The target was a BTB domain-containing protein from an amniote, possibly a single domain of it, with this sequence: MACVACPRVGDSPFSSDKHAHLILAQMNKMRCGHNFCDVQLQVGEEAFKVHRLVLAASSPYFAALFTGGMKESSKDVVQILGVEAGIFQMLLDFIYTGIFTFVCYSE

The site was a largely hydrophobic surface, built from helices and their neighboring loops. An 81-residue minibinder met it with two helices, starting from this sequence: QKISKADQNRVKAAAKFFGGAESPLLEEKPTKDGVVITLTMRMKKTGRIVRRRKSAKTPKQRRRALDELFVAALELAQDNQ

This is the structural model for those sequences.
């Protein structure tokens, strides 16, 4: 008689809760060290060296931007308009970490 | 007190870069004891108008409410995935 308490009949694949976070953390480390960066985004006076794949995977805006032109993507500097550099820095950090840091609220 | 341009620009940037929602607007209305701040966005996929509200009685609570509504804007803008 088959073991009715054993979960092997209803197979579920193993899933690691940490895996995606660990990969993203390594991609952020690569960003900070400028390793494998393939585009520079210019936002006002600030420049950000980043990975097209990470931005395109996380942002439909960048997916469209990087898919639309082979010439622009090969030159490695892209202007980003309509956002302040400080706000963009915060969003970029979120894209690479999933974390926002806000001013500490006192009680 | 008016919602600052910087706070409006944060929710606009969320909509711009994550794409699932549009036309963000923060509005502040007085209450008896303080203020209520409302974020309004339109979901692109459905056209539905979504609103999120936070109350605040002190300037520190107001700052927190604005930051929390910005997180809400990000989550709504990502939600079409």
């Amino acid at each position: 008689m088959a073991c009715v308490a054993c979960p092997r009949v209803g197979d579920s694949p193993f899933s690691s809760d940490k895996h995606a976070h660990l990969i993203l953390a390594q991609m952020n480390k690569m960003r900070c060290g400028h390793n494998f960066c393939d585009v520079q985004l210019q936002v006002g006076e600030e420049a950000f060296k980043v990975h097209r794949l990470v931005l395109a995977a996380s942002s439909p805006y960048f997916a469209a931007l990087f898919t639309g032109g082979m010439k622009e993507s090969s030159k490695d500097v892209v202007q980003i308009l309509g956002v302040e550099a400080g706000i963009f820095q915060m969003l970029l950090d979120f894209i690479y970490t999933g974390i926002f840091t806000f001013v500490c609220y006192s009680e | 007190q008016k919602i600052s341009k910087a706070d409006q620009n944060r929710v606009k940037a969320a909509a711009k870069f994550f794409g699932g929602a549009e036309s963000p607007l923060l509005e502040e209305k007085p209450t008896k004891d303080g203020v209520v701040i409302t974020l309004t966005m339109r979901m692109k996929k459905t056209g539905r108008i979504v609103r999120r509200r936070k109350s605040a009685k002190t300037p520190k609570q107001r700052r927190r409410a604005l930051d929390e509504l910005f997180v809400a804007a990000l989550e709504l803008a990502q939600d079409n995935q």

Binder helix 1 lay against target Y61, F62, I80, V83, I87 and L91, among others, while helix 2 covered target M90, F94, F100, F102 and Y105. All structures and binding effects here came from computation, not experiment. Each candidate was made from, and compared with, the best design so far, called the parent.

The first candidate carried F17L and F18Q in helix 1. F17 had nestled among target Y61, F62, I80, V83, F88 and L91, with a backbone hydrogen bond to S59, and F18 had rested on target F94 and I95. Binding-wise, the variant was predicted to be impaired. L17 no longer reached target F62 or I80, and Q18 traded its partners for target L91 and a backbone hydrogen bond with Y61. Lost aromatic packing was the likely cost, though the two effects could not be separated.

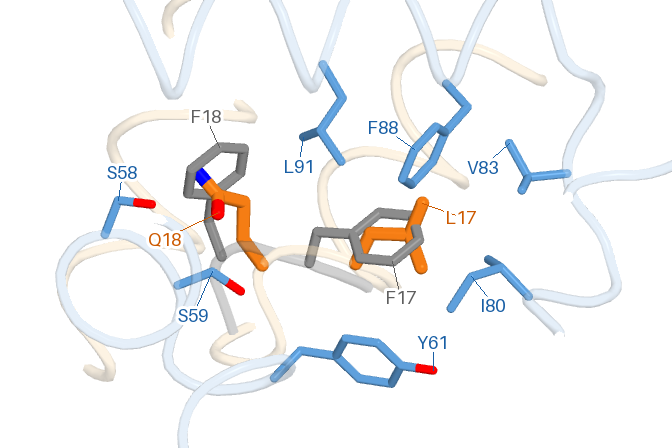
F17L and F18Q near target Y61, I80, F88 and L91, with old side chains gray, new ones orange and target residues blue. Dashes in these pictures mark polar contacts in a single prediction; the description keeps to bonds found in a majority of the models.

In helix 2, R63E and D67N replaced an arginine that leaned on target Y105 and an aspartate that hydrogen-bonded to it and touched target F102. The model indicated essentially unaltered binding, and the parent stayed. E63 only grazed the target, while N67 kept target F102 but lost the hydrogen bond. The contacts with target Y105 therefore seemed to matter little.

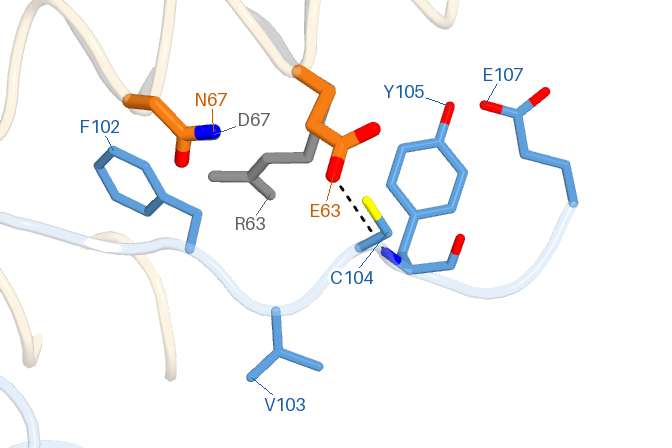
R63E and D67N beside target F102, V103, C104 and Y105.

K16R and F17D changed a lysine lying on target Y61 and the phenylalanine in the adjoining pocket. The pair was predicted to be highly unfavorable for binding. The binder could not be placed reliably, so no new contacts could be read. Burying a carboxylate among hydrophobic side chains is costly, which made D17 the likelier cause.

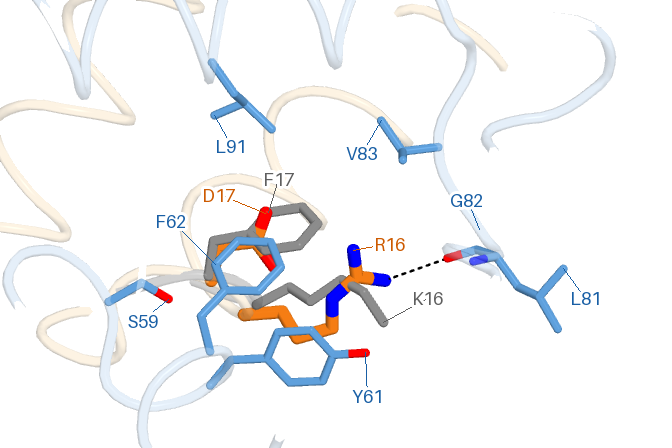
F17D and K16R with target Y61, F62, V83 and L91.

F17Y altered the same pocket residue, while K60L replaced a helix 2 lysine that skimmed target Y105 and S106. This variant roughly kept its predicted affinity and was not adopted. Y17 held all the old contacts except target I80, L60 met target S106 and E107, and binder K16 gained a hydrogen bond to the backbone of target L81. The pocket apparently tolerated a hydroxyl when the aromatic ring remained.

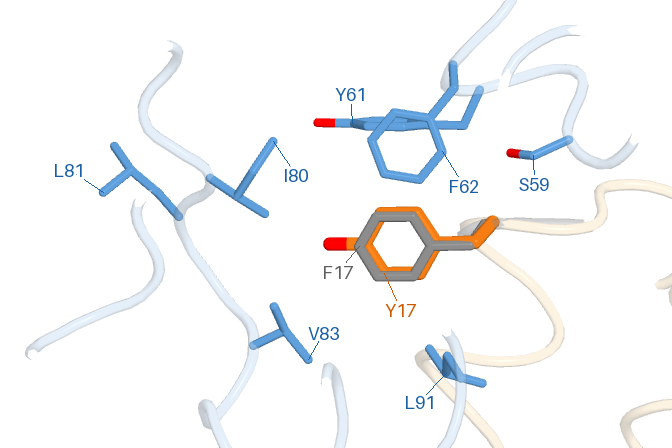
F17Y among target Y61, F62, I80 and L91.

K16H changed the lysine on target Y61, and E27K changed a strand 1 residue with no lasting target contact. The computed verdict was improved binding, and this candidate became the parent. H16 still lay on target Y61, and K27 made no steady contact. An imidazole ring may suit that tyrosine better than a flexible lysine does, but the contacts alone did not explain the gain.

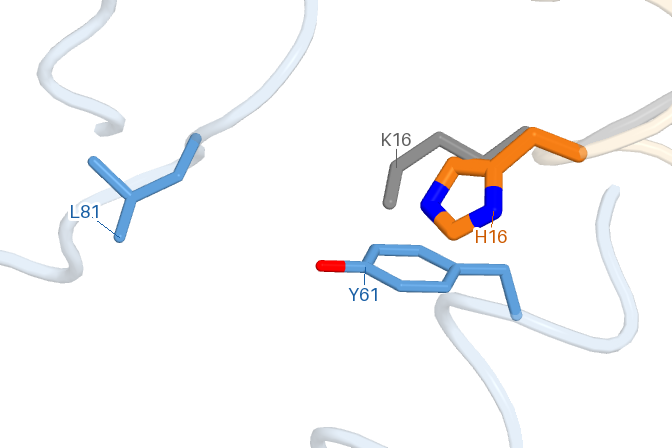
K16H beside target Y61 and L81.

R64P and F70L both fell in helix 2, where R64 had touched target Y105 and F70 had spanned target M90, L91, F100 and F102. Once they were made, the modelled interaction was severely undermined. P64 had no steady partner, L70 kept only target M90 and F100, and binder N9 lost its hydrogen bond to target E84. Leucine probably underfilled the patch, and proline, lacking a backbone NH, may have disturbed the helix.

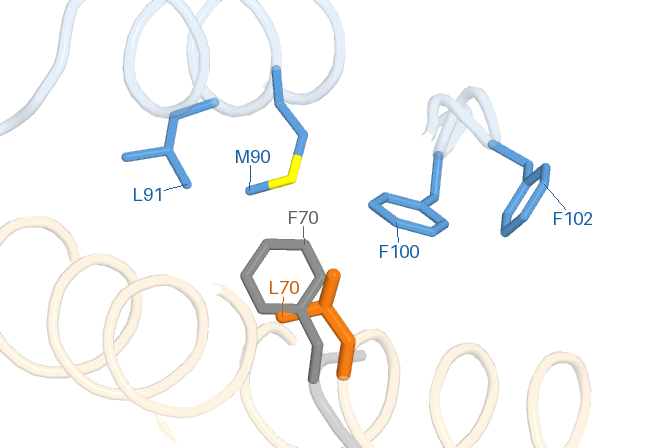
F70L against target M90, L91, F100 and F102.

R10Y replaced a helix 1 arginine lying across target I87 and M90, and H16K restored lysine at target Y61. In terms of binding, the variant was predicted to be impaired. Both positions kept their partners, but binder N9 lost its bond to target E84, and binder F70 lost target M90. The result fitted a preference for histidine at position 16, although Y10 could also have unsettled nearby packing.

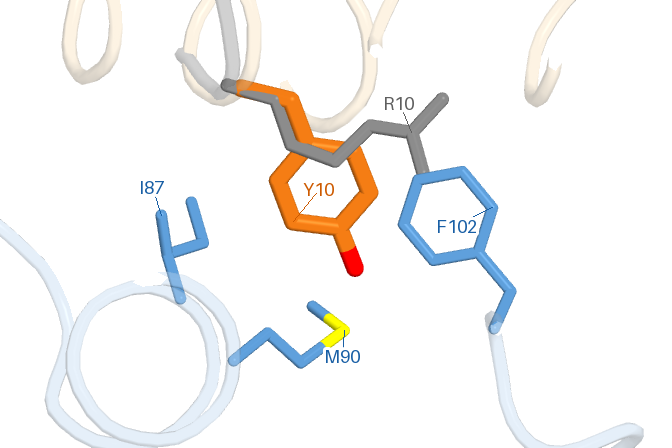
R10Y near target I87, M90 and F102.

A6Y in helix 1 and R63Q in helix 2 changed residues that, in this parent, only brushed target I87 and Y105, respectively. The model returned improved binding, and both substitutions were carried forward. Y6 now sat against target I87, and Q63 against target Y105. The larger ring plausibly covered hydrophobic surface that alanine could hardly reach, though Q63 may have contributed.

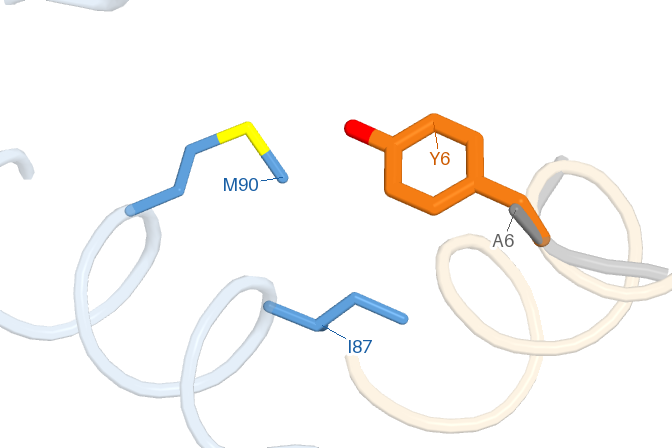
A6Y beside target I87 and M90.

Y6A removed that ring from target I87, alongside A65V at a helix 2 position without steady target contact. The pair was computed to be unfavorable for binding. A6 again scarcely reached target I87, and V65 found no partner. Since Q63 was still present, this supported a role for Y6, provided V65 was harmless.

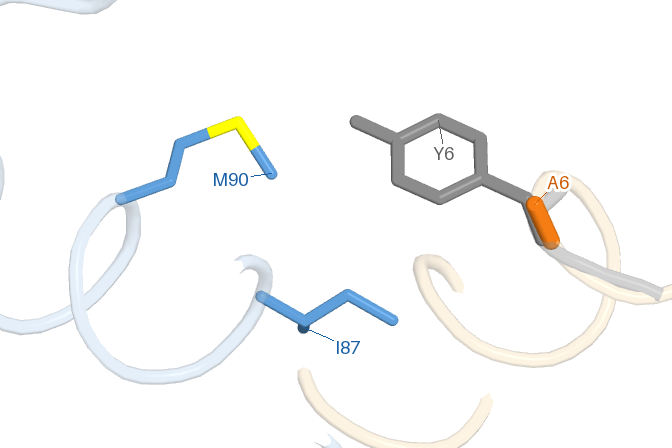
Y6A beside target I87 and M90.

A14S and F17Q changed a helix 1 alanine that grazed target L91 and the phenylalanine in the pocket around target F62 and F88. The variant lost much of its predicted affinity. No dependable bound arrangement emerged. Glutamine is uncharged, so polarity alone may have been enough to spoil the pocket, although S14 could have shared the blame.

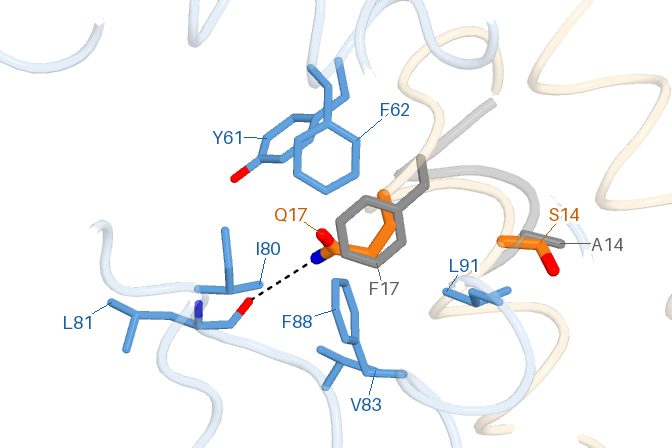
F17Q and A14S with target Y61, F62, F88 and L91.

F18S replaced the ring on target F94 and I95, and V71K replaced a helix 2 valine on target F100 and F102. The modelled verdict was greatly reduced binding. S18 merely skimmed target S59, P60 and Y61, while K71 retained only target F100. Both substitutions put polar groups where hydrophobic ones had been packed, which probably explained the loss.

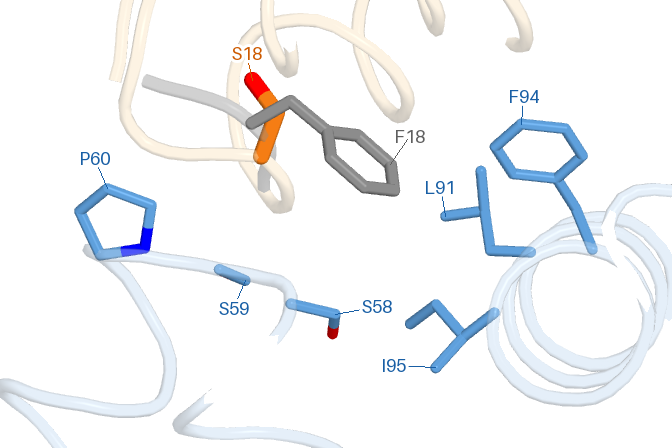
F18S near target S59, P60, F94 and I95.

N9W changed the helix 1 asparagine bonded to target E84, and V71W changed the valine on target F100 and F102. With both in place, the predicted interaction was badly undermined. W9 lay on target I87 without the hydrogen bond, and W71 met target F94 and F100. Binder F70 lost target F102 and binder L74 lost target F100, suggesting that the added bulk displaced its neighbors.

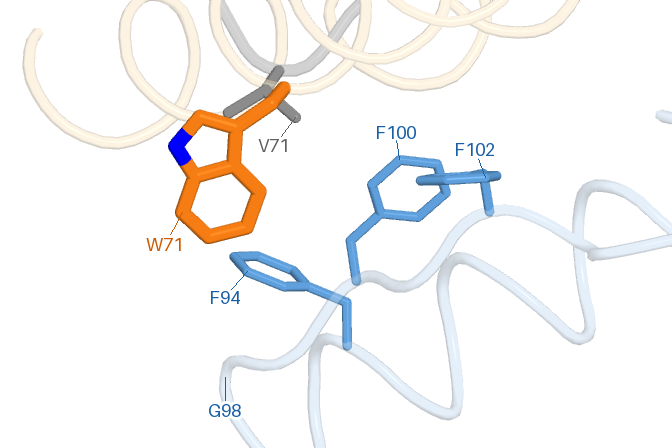
V71W among target F94, F100 and F102.

Farther along helix 2, L74V shortened a leucine resting on target F94 and F100, and A77M lengthened a residue with no stable target contact. Binding-wise, the variant was predicted to be improved, and it became the parent. V74 kept both partners, while M77 still had none. Binder Q78 gained target F94 and binder Q81 hydrogen-bonded to the backbone of target S58, though binder V71 lost target F100. The smaller valine may have let the helix end settle closer, but neither substitution was tested alone.

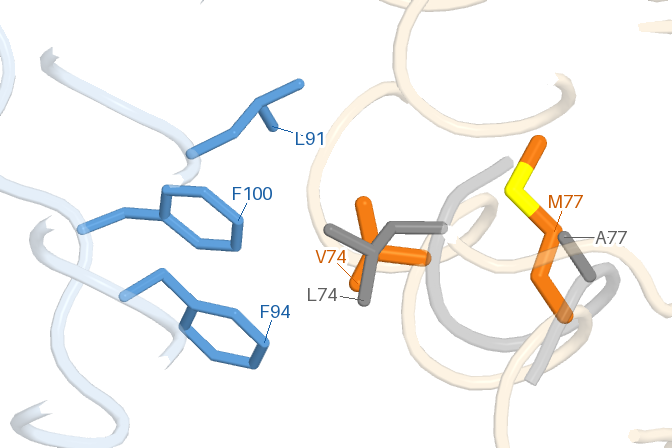
L74V and A77M near target L91, F94 and F100.

R10F replaced the arginine on target I87 and M90, and F17I replaced the pocket phenylalanine. The model reported sharply impaired binding. I17 kept the backbone bond to target S59 but packed only against Y61 and F62. F10 spread over target M90, L91, F100 and F102, while binder F70 lost M90 and F100. The pocket was probably underfilled, and the new ring may have competed with F70.

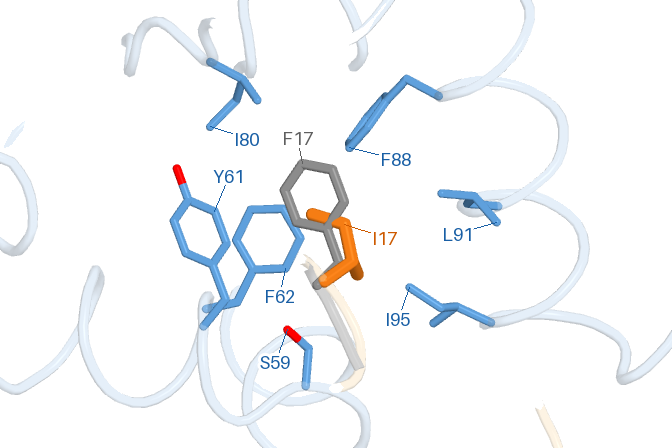
F17I among target Y61, F62, I80 and F88.

F18Y and V74K changed two residues that shared target F94, with F18 also touching target I95 and V74 touching target F100. The pair was predicted to be strongly unfavorable for binding. Y18 shifted to target L91, K74 kept only target F94, and binder F70 and V71 both lost target F102. This hydrophobic region seemed to accept the hydroxyl, the charge, or both poorly.

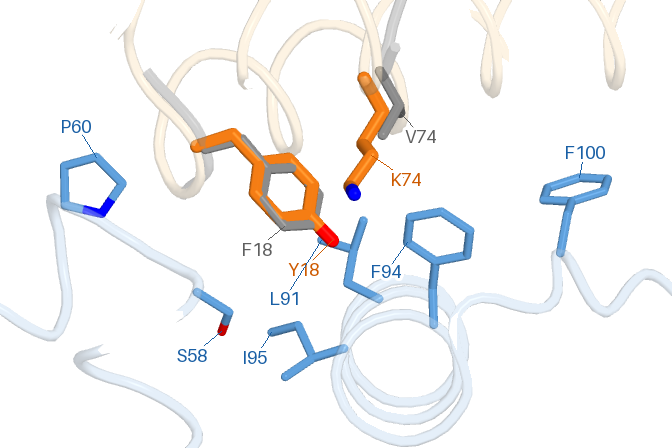
F18Y and V74K near target L91, F94, I95 and F100.

A13V enlarged a helix 1 alanine lightly touching target V83, I87 and L91, while F70M replaced the ring across target M90, L91, F100 and F102. The variant suffered a large loss of computed affinity. V13 settled against target V83 and I87, but M70 held only target F100. As with leucine, a nonaromatic side chain apparently could not cover this broad patch, though V13 might also have shifted the fit.

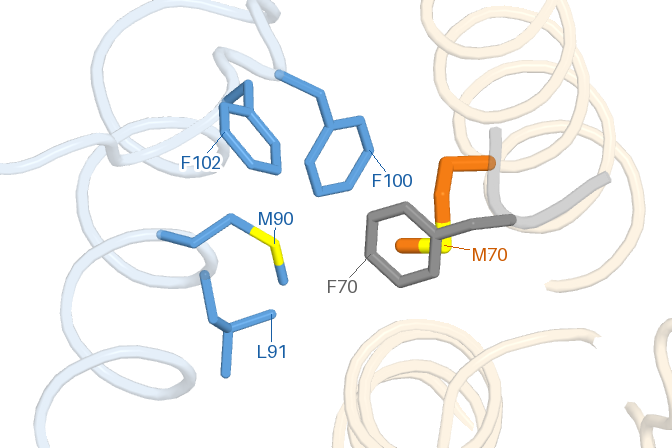
F70M against target M90, L91, F100 and F102.

A13P and F18Y changed the alanine near target V83, I87 and L91 and the ring on target F94 and I95. The predicted verdict was far weaker binding. The complex could not be modelled with confidence, leaving no contacts to interpret. Proline may have distorted helix 1, and Y18 had already appeared in another poorly faring pair.

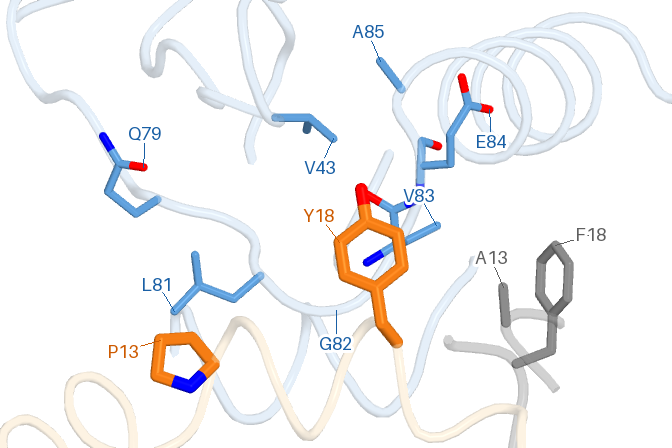
F18Y and A13P, laid onto the earlier design's pose, with target L81, G82, V83 and E84.

The best design overall thus carried A6Y, K16H, E27K, R63Q, L74V and A77M. It was predicted to bind far better than the start, through a confidently modelled interface. Its sequence was: QKISKYDQNRVKAAAHFFGGAESPLLKEKPTKDGVVITLTMRMKKTGRIVRRRKSAKTPKQRQRALDELFVAAVELMQDNQ

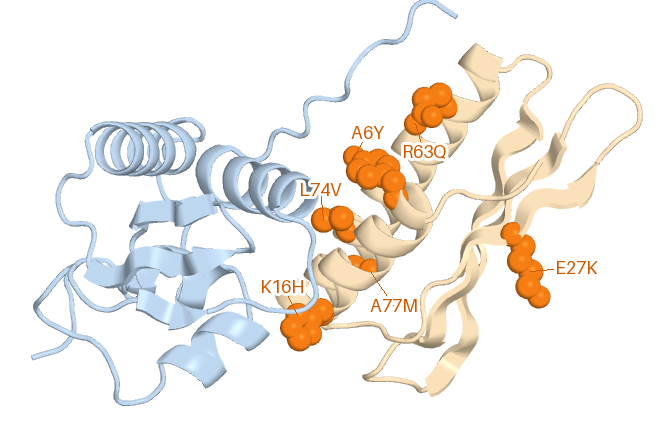
The final complex, with the target pale blue, the binder pale orange and side chains that differ from the start as orange spheres.

The predictions favored a binder built around three aromatic side chains. F17 filled the pocket lined by target Y61, F62, I80, V83, F88 and L91, where tyrosine was the only replacement tried that seemed tolerated. F18 covered target F94 and I95, and F70 spanned target M90, L91, F100 and F102. Around this core, the favored design placed Y6 on target I87, R10 across target I87 and M90, and H16 on target Y61, with the compact valines V71 and V74 against the target's phenylalanines.

Because substitutions came in pairs, the preferences of single positions remained inferences. With that caution, the predictions argued against polar or aliphatic replacements for the three rings, tyrosine at binder position 18, aromatic residues at 10, lysine at 71 or 74, tryptophan at 9 or 71, and proline within either helix.